# Nanobody design against a molluscan phosphodiesterase

Target, a phosphodiesterase from Mollusca (possibly a single domain): MGNGSSFEQAKTVFLEINGKEEKIIFSRHTSSRDIHELIAQAANVNKHAIITLRDRNGAHVSVSPTMPQNTSANPYKVHAKDPPAPTGKI

Starting nanobody, numbered sequentially along the chain: DVQLVESGGGLVQPGGSLRLSCAASGRTLSKYANGWFRQAPGKEREFVVAISASGSTVDAVSLEGRFTISRDNAKNTVYLQINSLRPEDTAVYYCASPGNESRSDGFYLGNFAYWGQGTLVTVSS

Every structure and binding outcome here comes from computation, and none has been measured.

## Mutant 1

Q: What does p.Asp59Arg do in the binder's CDR2?

A: Predicted affinity rises sharply. Like aspartate, arginine rests against target Phe7, with backbone hydrogen bonds to target Glu8 and Ala10. Elsewhere, binder Thr57 and Ile69 gain contact with target Phe7, and binder Phe107 with target Ile25. Arginine's flat, cationic tip may suit the aromatic ring better than a carboxylate does. This mutant becomes the parent sequence.

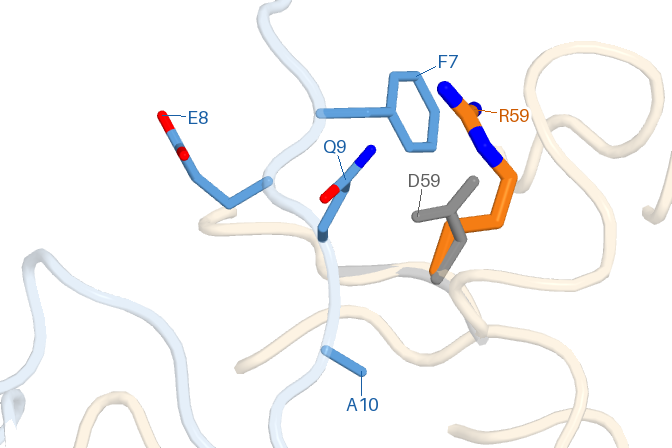
The p.Asp59Arg swap near target Phe7, Glu8, Gln9 and Ala10, with the old side chain gray, the new one orange and target residues blue. Throughout, dashed lines are the polar contacts of just the one model drawn; the discussion ignores those that don't recur across predictions.

## Mutant 2

Q: How does p.Thr57Ile + p.Ser102Ile + p.Asp105Asn + p.Tyr108Ser fare across CDR2 and CDR3?

A: It is predicted to bind far worse, and no reliable complex emerges. In the parent sequence, Tyr108 hydrogen-bonds to target Glu22 and lies against target Ile24, Gln41 and Ala42. Serine is probably too short to do that work, although the four swaps cannot be judged separately.

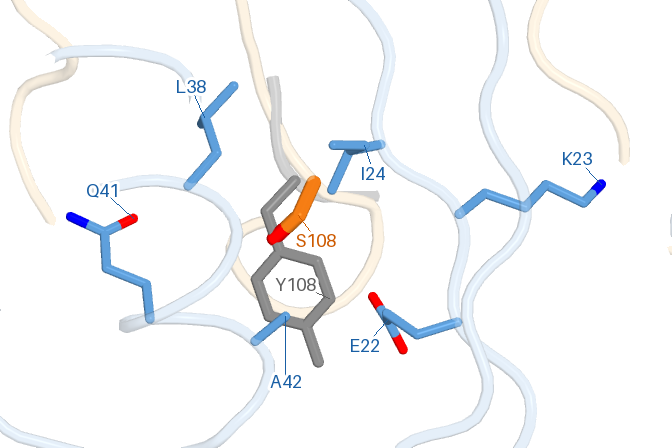
The p.Tyr108Ser swap beside target Glu22, Ile24, Gln41 and Ala42.

## Mutant 3

Q: What follows from p.Ser104Lys in CDR3?

A: Computed binding goes down. Serine touches target Asp34, and lysine extends the contact to target Glu37 and Leu38. However, no salt bridge appears with either acid, and binder Val61 loses target Gln9. Burying part of a long, charged side chain may cost more than the extra contact returns.

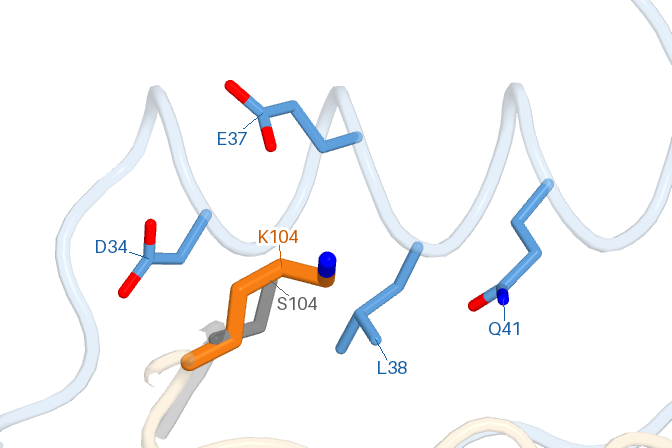
The p.Ser104Lys swap with target Asp34, Glu37 and Leu38.

## Mutant 4

Q: What is the effect of p.Leu109Phe, further along CDR3?

A: The swap is computed to be strongly unfavorable. Both residues pair their backbone with target Lys23 and lean on target Lys23 and Ile25, so the contacts do not explain the drop. A rigid ring may fit this strand surface less well than an aliphatic side chain.

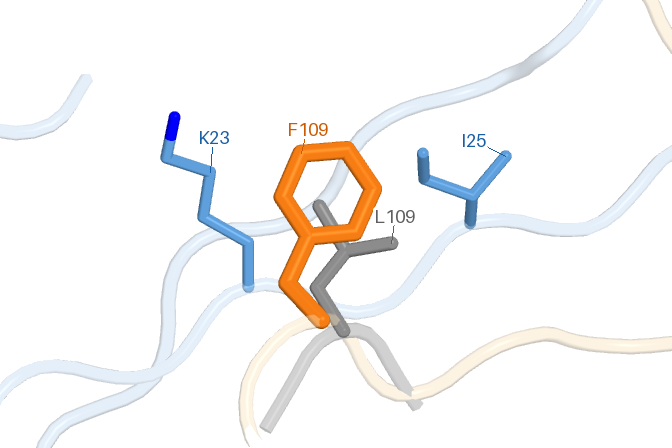
The p.Leu109Phe swap next to target Lys23 and Ile25.

## Mutant 5

Q: How does the complex respond to p.Ser104Phe?

A: This is predicted to destabilize it severely, leaving no trustworthy binding arrangement. Serine sits against the target helix at Asp34. Since lysine also fares worse here, the likely lesson is that this position has little use for bulk.

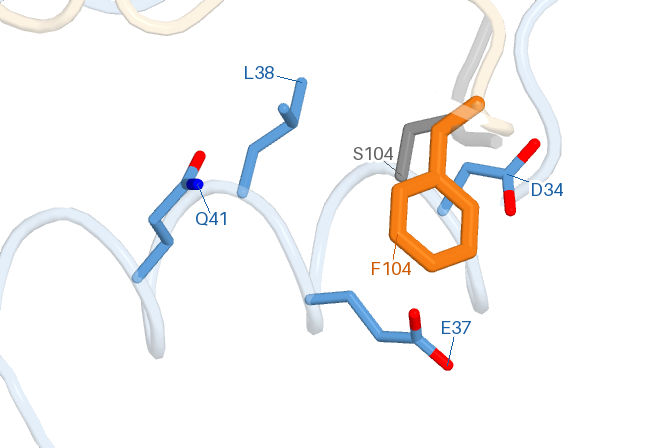
The p.Ser104Phe swap near target Asp34, Glu37, Leu38 and Gln41.

## Mutant 6

Q: What happens with p.Asp105His at the neighboring CDR3 position?

A: Predicted affinity falls steeply, and the binder can no longer be placed with confidence. Binder Asp105 makes a backbone hydrogen bond to target Asp34, despite their like charges. Histidine removes that repulsion, but perhaps also a loop shape that depends on aspartate.

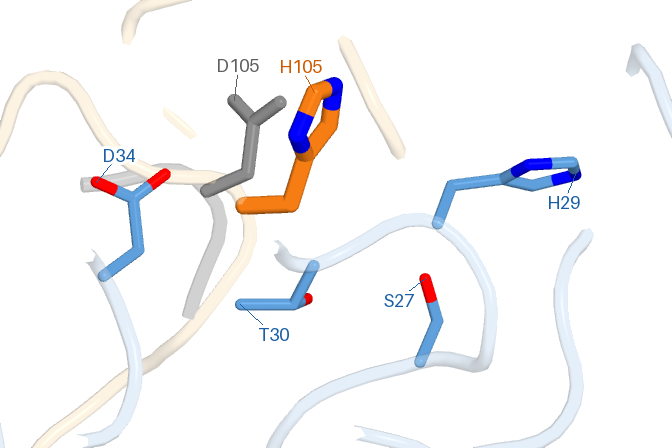
The p.Asp105His swap beside target Ser27, His29, Thr30 and Asp34.

## Mutant 7

Q: How does p.Arg59Lys compare with the parent sequence?

A: It is predicted to bind worse. The backbone bonds to target Glu8 and Ala10 survive, but the contact with target Phe7 disappears. Positive charge alone seems insufficient, since lysine lacks the flat guanidinium group that can lie against a ring. Arg59 stays.

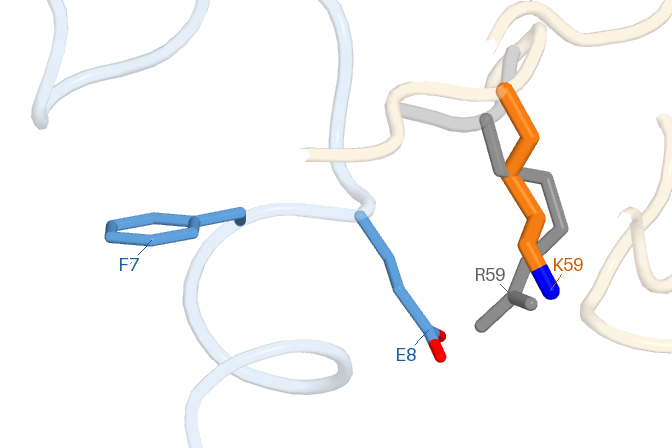
The p.Arg59Lys swap with target Phe7 and Glu8.

## Mutant 8

Q: What comes of p.Thr57Met in CDR2?

A: Computed binding goes up. Methionine keeps threonine's backbone bond to target Glu8 and its contact with target Phe7, and also reaches target Ser5. A longer, flexible, nonpolar side chain plausibly covers this patch more fully. Met57 joins Arg59 in the parent sequence.

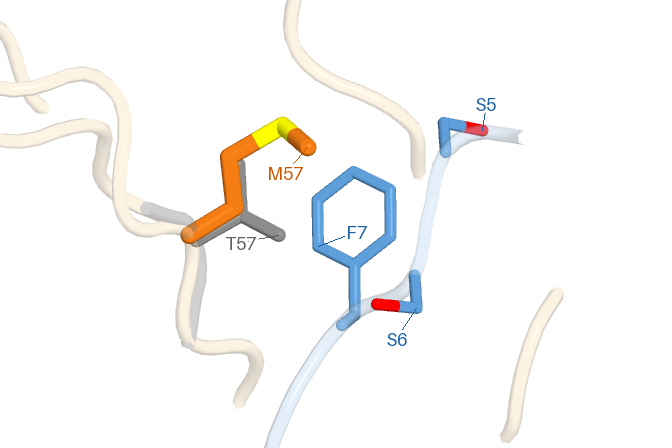
The p.Thr57Met swap alongside target Ser5, Ser6 and Phe7.

## Mutant 9

Q: Where does p.Met57Ile + p.Ser104Asn + p.Tyr108Gln + p.Asn111Gln lead?

A: The combination is computed to be unfavorable. In CDR3, Asn104 gains a hydrogen bond to the backbone of target Asp34, and Gln111 bonds to target Gln41. Binder Gln108 still bonds to target Glu22 but loses contact with target Gln41. Meanwhile, binder Ile57 only grazes target Glu8, and framework residues Phe47, Val49 and Ile69 lose their hold on target Ala10 or Phe7. The new polar bonds apparently fail to repay the lost packing, though no single swap can be blamed.

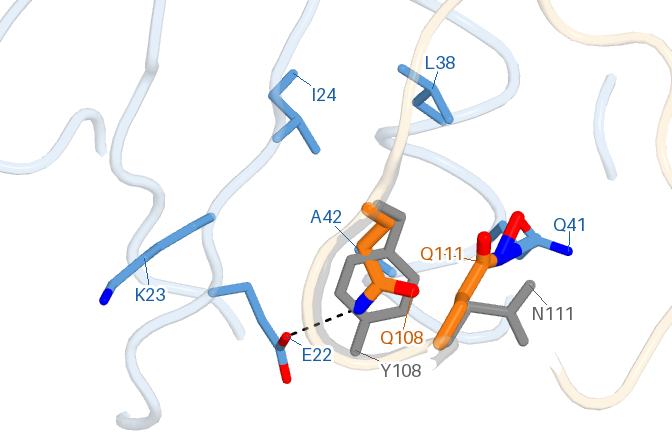
The p.Tyr108Gln + p.Asn111Gln swaps near target Glu22, Ile24, Gln41 and Ala42.

## Mutant 10

Q: What does p.Gly110Tyr do in CDR3?

A: The mutant is predicted to bind much worse, and the binder shifts. Glycine only brushes target Glu22 and Lys23. Tyrosine takes over the backbone pairing with target Ile25 from binder Phe107. Binder Arg103 gains a salt bridge to target Asp34, but binder Ser104 and Asp105 lose their contacts there. Glycine's small size or backbone freedom probably keeps the loop in register.

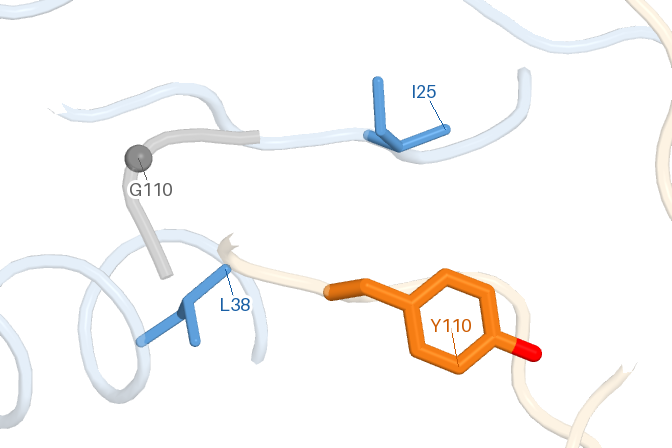
The p.Gly110Tyr swap with target Ile25 and Leu38, the old binder overlaid on the new pose.

## Mutant 11

Q: What is the result of p.Met57Thr + p.Val58Leu + p.Arg103Ser + p.Leu109Asp?

A: Computed binding goes down drastically, with no dependable placement of the binder. Reverting to Thr57 undoes an earlier gain, and Asp109 puts a charge where leucine meets the nonpolar side chain of target Ile25. Both are plausible costs, but neither is isolated here.

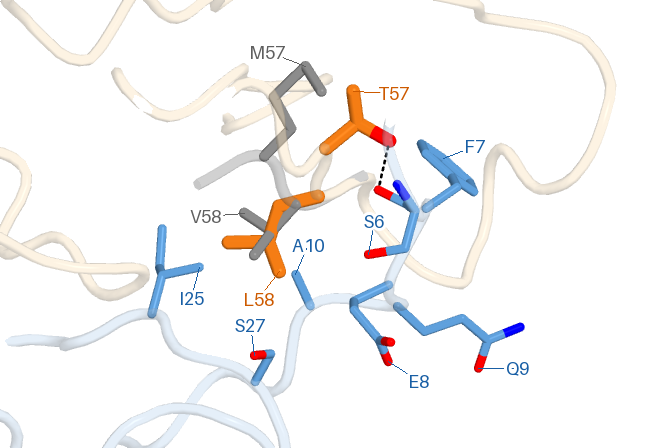
The p.Val58Leu + p.Met57Thr swaps near target Phe7, Glu8, Ala10 and Ile25.

## Mutant 12

Q: What about p.Asn34Met in the binder's CDR1?

A: Predicted affinity is essentially unchanged. Neither side chain keeps a steady contact with the target, which fits the neutral result, although binder Phe47 loses touch with target Ala10. The parent sequence keeps its asparagine.

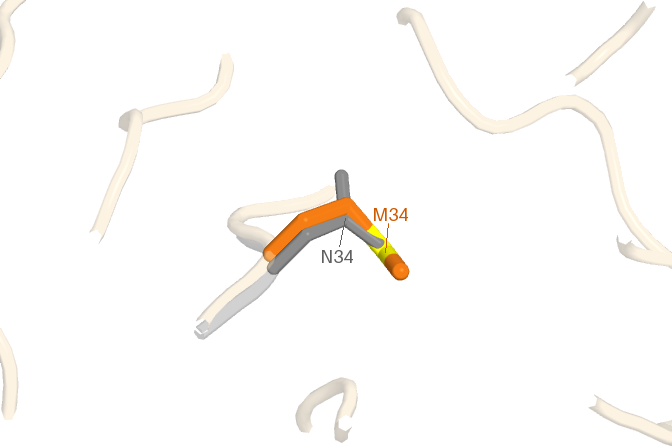
The p.Asn34Met swap, with no target residue close enough to draw.

## Mutant 13

Q: How does p.Arg59Gln turn out?

A: It is predicted to destabilize the complex. Glutamine retains the contact with target Phe7 and the backbone bonds to target Glu8 and Ala10, so no lost contact accounts for this. Arginine now outperforms aspartate, lysine and glutamine, suggesting that its length, charge and flat tip matter in combination.

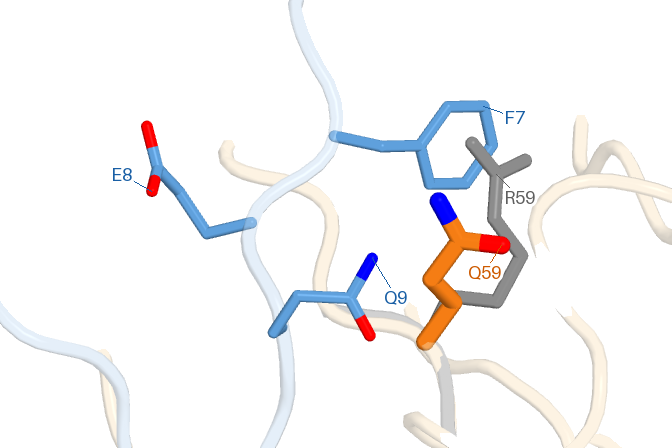
The p.Arg59Gln swap beside target Phe7, Glu8 and Gln9.

## Mutant 14

Q: What happens when p.Tyr108Phe removes a hydroxyl group from CDR3?

A: Predicted affinity falls sharply. The ring still nestles against target Glu22, Ile24, Gln41 and Ala42, but the hydrogen bond to Glu22 is gone. Binder Ser104 and Asp105 also lose their contacts with target Asp34. The hydroxyl therefore seems to anchor the loop, beyond supplying a local bond.

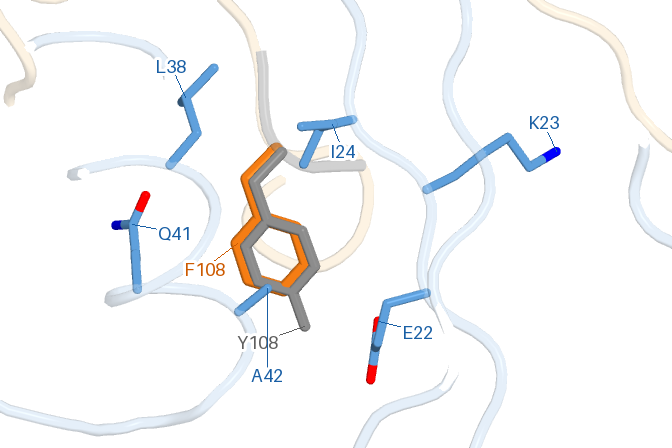
The p.Tyr108Phe swap among target Glu22, Ile24, Gln41 and Ala42.

## Mutant 15

Q: How does p.Lys31Arg + p.Ser54Gly + p.Glu101Tyr + p.Leu109Ile fare across the three CDRs?

A: It is predicted to bind better. Binder positions 31, 54 and 101 have no lasting target contact before or after. Ile109 preserves leucine's interactions with target Lys23 and Ile25, while binder Asp105 loses its backbone bond to target Asp34. Isoleucine's preference for strand geometry might help, but the contacts offer no explanation and the credit belongs to the set. All four swaps enter the parent sequence.

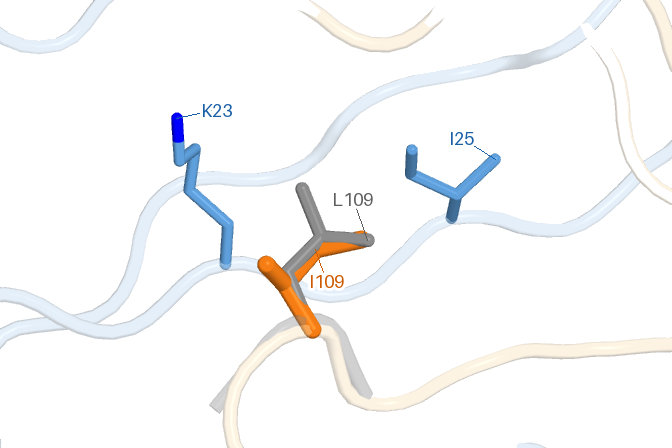
The p.Leu109Ile swap against target Lys23 and Ile25.

## Mutant 16

Q: What does p.Tyr108His do to the complex?

A: The swap is computed to be highly unfavorable. Histidine touches only target Ile24, giving up the hydrogen bond to target Glu22 and the contacts with target Gln41 and Ala42. Though aromatic and polar, it is probably too short to span strand and helix as tyrosine does.

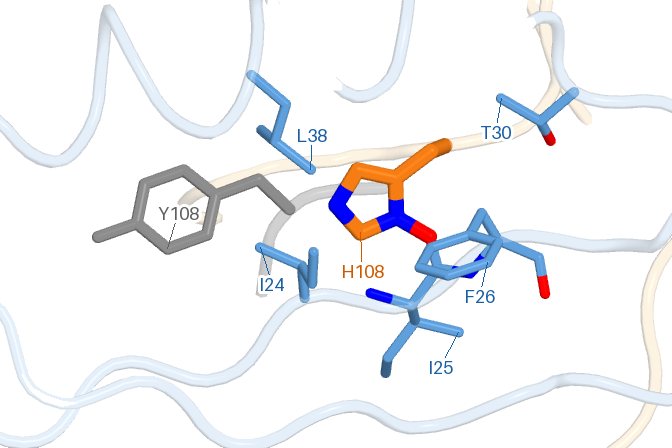
The p.Tyr108His swap with target Ile24, Ile25, Phe26 and Leu38, the old binder overlaid on the new pose.

## Mutant 17

Q: What follows from p.Met57Lys + p.Asp105Leu + p.Phe107Asp + p.Tyr108Phe?

A: The mutant is predicted to bind far worse, in a shifted position. Binder Lys57 keeps its contacts with target Phe7 and Glu8, but CDR3 leaves the target strand. Its Asp107 loses the backbone pairing with target Ile25, Ile109 loses that with target Lys23, and Phe108 moves to target Leu38. The p.Tyr108Phe swap is costly by itself, while the share of the others is unknown.

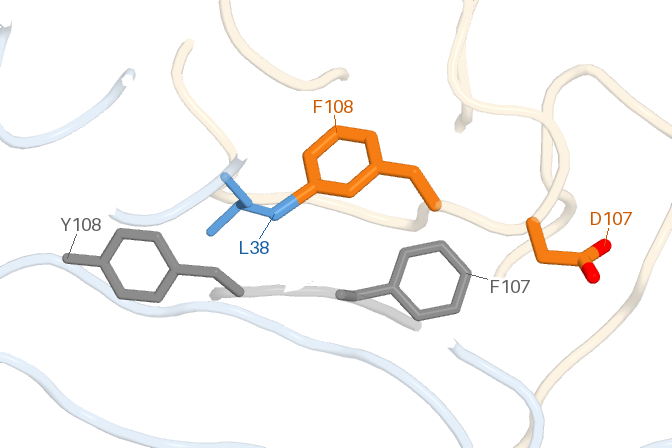
The p.Tyr108Phe + p.Phe107Asp swaps near target Leu38, the old binder overlaid on the new pose.

## Mutant 18

Q: What is the effect of p.Val58Leu alone in CDR2?

A: Computed binding stays about level. Valine touches target Ala10, and leucine also reaches target Ile25, Phe26 and Ser27. However, binder Phe107 loses its side-chain contact with target Ile25, so the gain and loss may cancel. Val58 remains in the parent sequence.

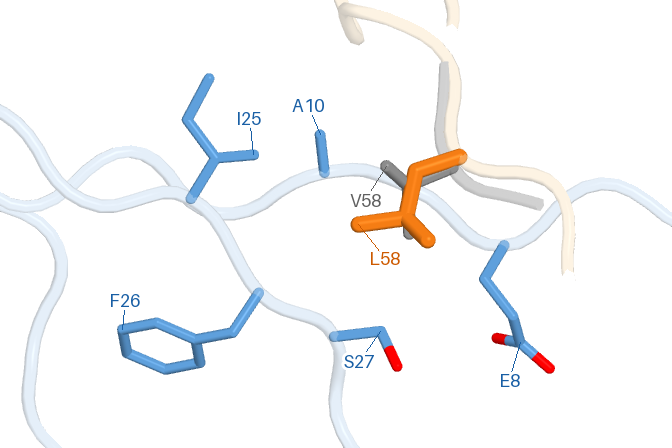
The p.Val58Leu swap with target Ala10, Ile25, Phe26 and Ser27.

## Mutant 19

Q: What comes of p.Arg103Gly in CDR3?

A: It is predicted to stabilize the complex. Neither residue touches the target steadily, so the effect appears indirect. Binder Asp105 regains its backbone bond to target Asp34, binder Ser104 gains target Leu38, and binder Val58 gains target Glu8. Glycine may let the loop settle against the helix. The swap is kept.

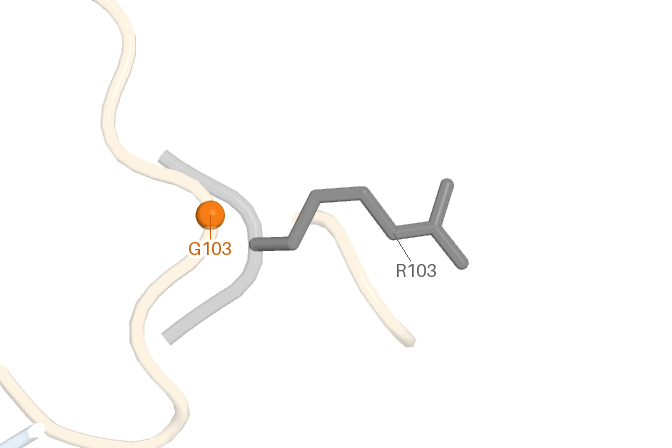
The p.Arg103Gly swap, with no target residue near enough to be shown.

## What the predictions favor

Mutant 19 is the best design overall and is predicted to bind far better than the start, with a confidently modelled interface. It carries p.Lys31Arg + p.Ser54Gly + p.Thr57Met + p.Asp59Arg + p.Glu101Tyr + p.Arg103Gly + p.Leu109Ile.

Final sequence: DVQLVESGGGLVQPGGSLRLSCAASGRTLSRYANGWFRQAPGKEREFVVAISAGGSMVRAVSLEGRFTISRDNAKNTVYLQINSLRPEDTAVYYCASPGNYSGSDGFYIGNFAYWGQGTLVTVSS

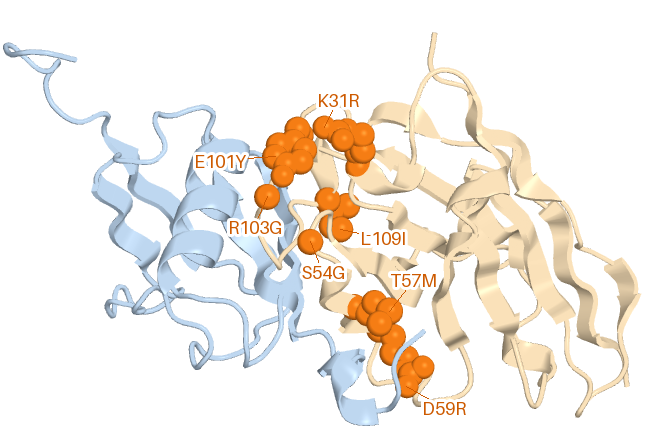
The whole final complex, with the target pale blue, the binder pale orange and side chains that differ from the start as orange spheres.

The predictions favor a binder that pairs its backbone with two target strands. CDR2 bonds to target Glu8 and Ala10 and, together with framework Val49, Thr68 and Ile69, surrounds target Phe7. Among the residues tried, this patch prefers flexible, nonpolar methionine at binder position 57 and arginine at 59, while position 58 accepts valine or leucine.

CDR3 pairs with target Ile25 and Lys23 through binder Phe107 and Ile109, and position 109 suits a branched aliphatic side chain. Binder Tyr108 appears to need both its ring, which meets target Ile24, Gln41 and Ala42, and its hydroxyl, which bonds to target Glu22. Near the target helix at Asp34 and Leu38, the predictions favor glycine at binder position 103, a small serine at 104 and aspartate at 105.

They disfavor bulky side chains at binder positions 104 and 110, phenylalanine at 109, histidine at 105 and every tested replacement for Arg59 or Tyr108. Extra contacts alone are a poor guide here, and are best avoided when they disturb the strand pairing or the packing around target Phe7.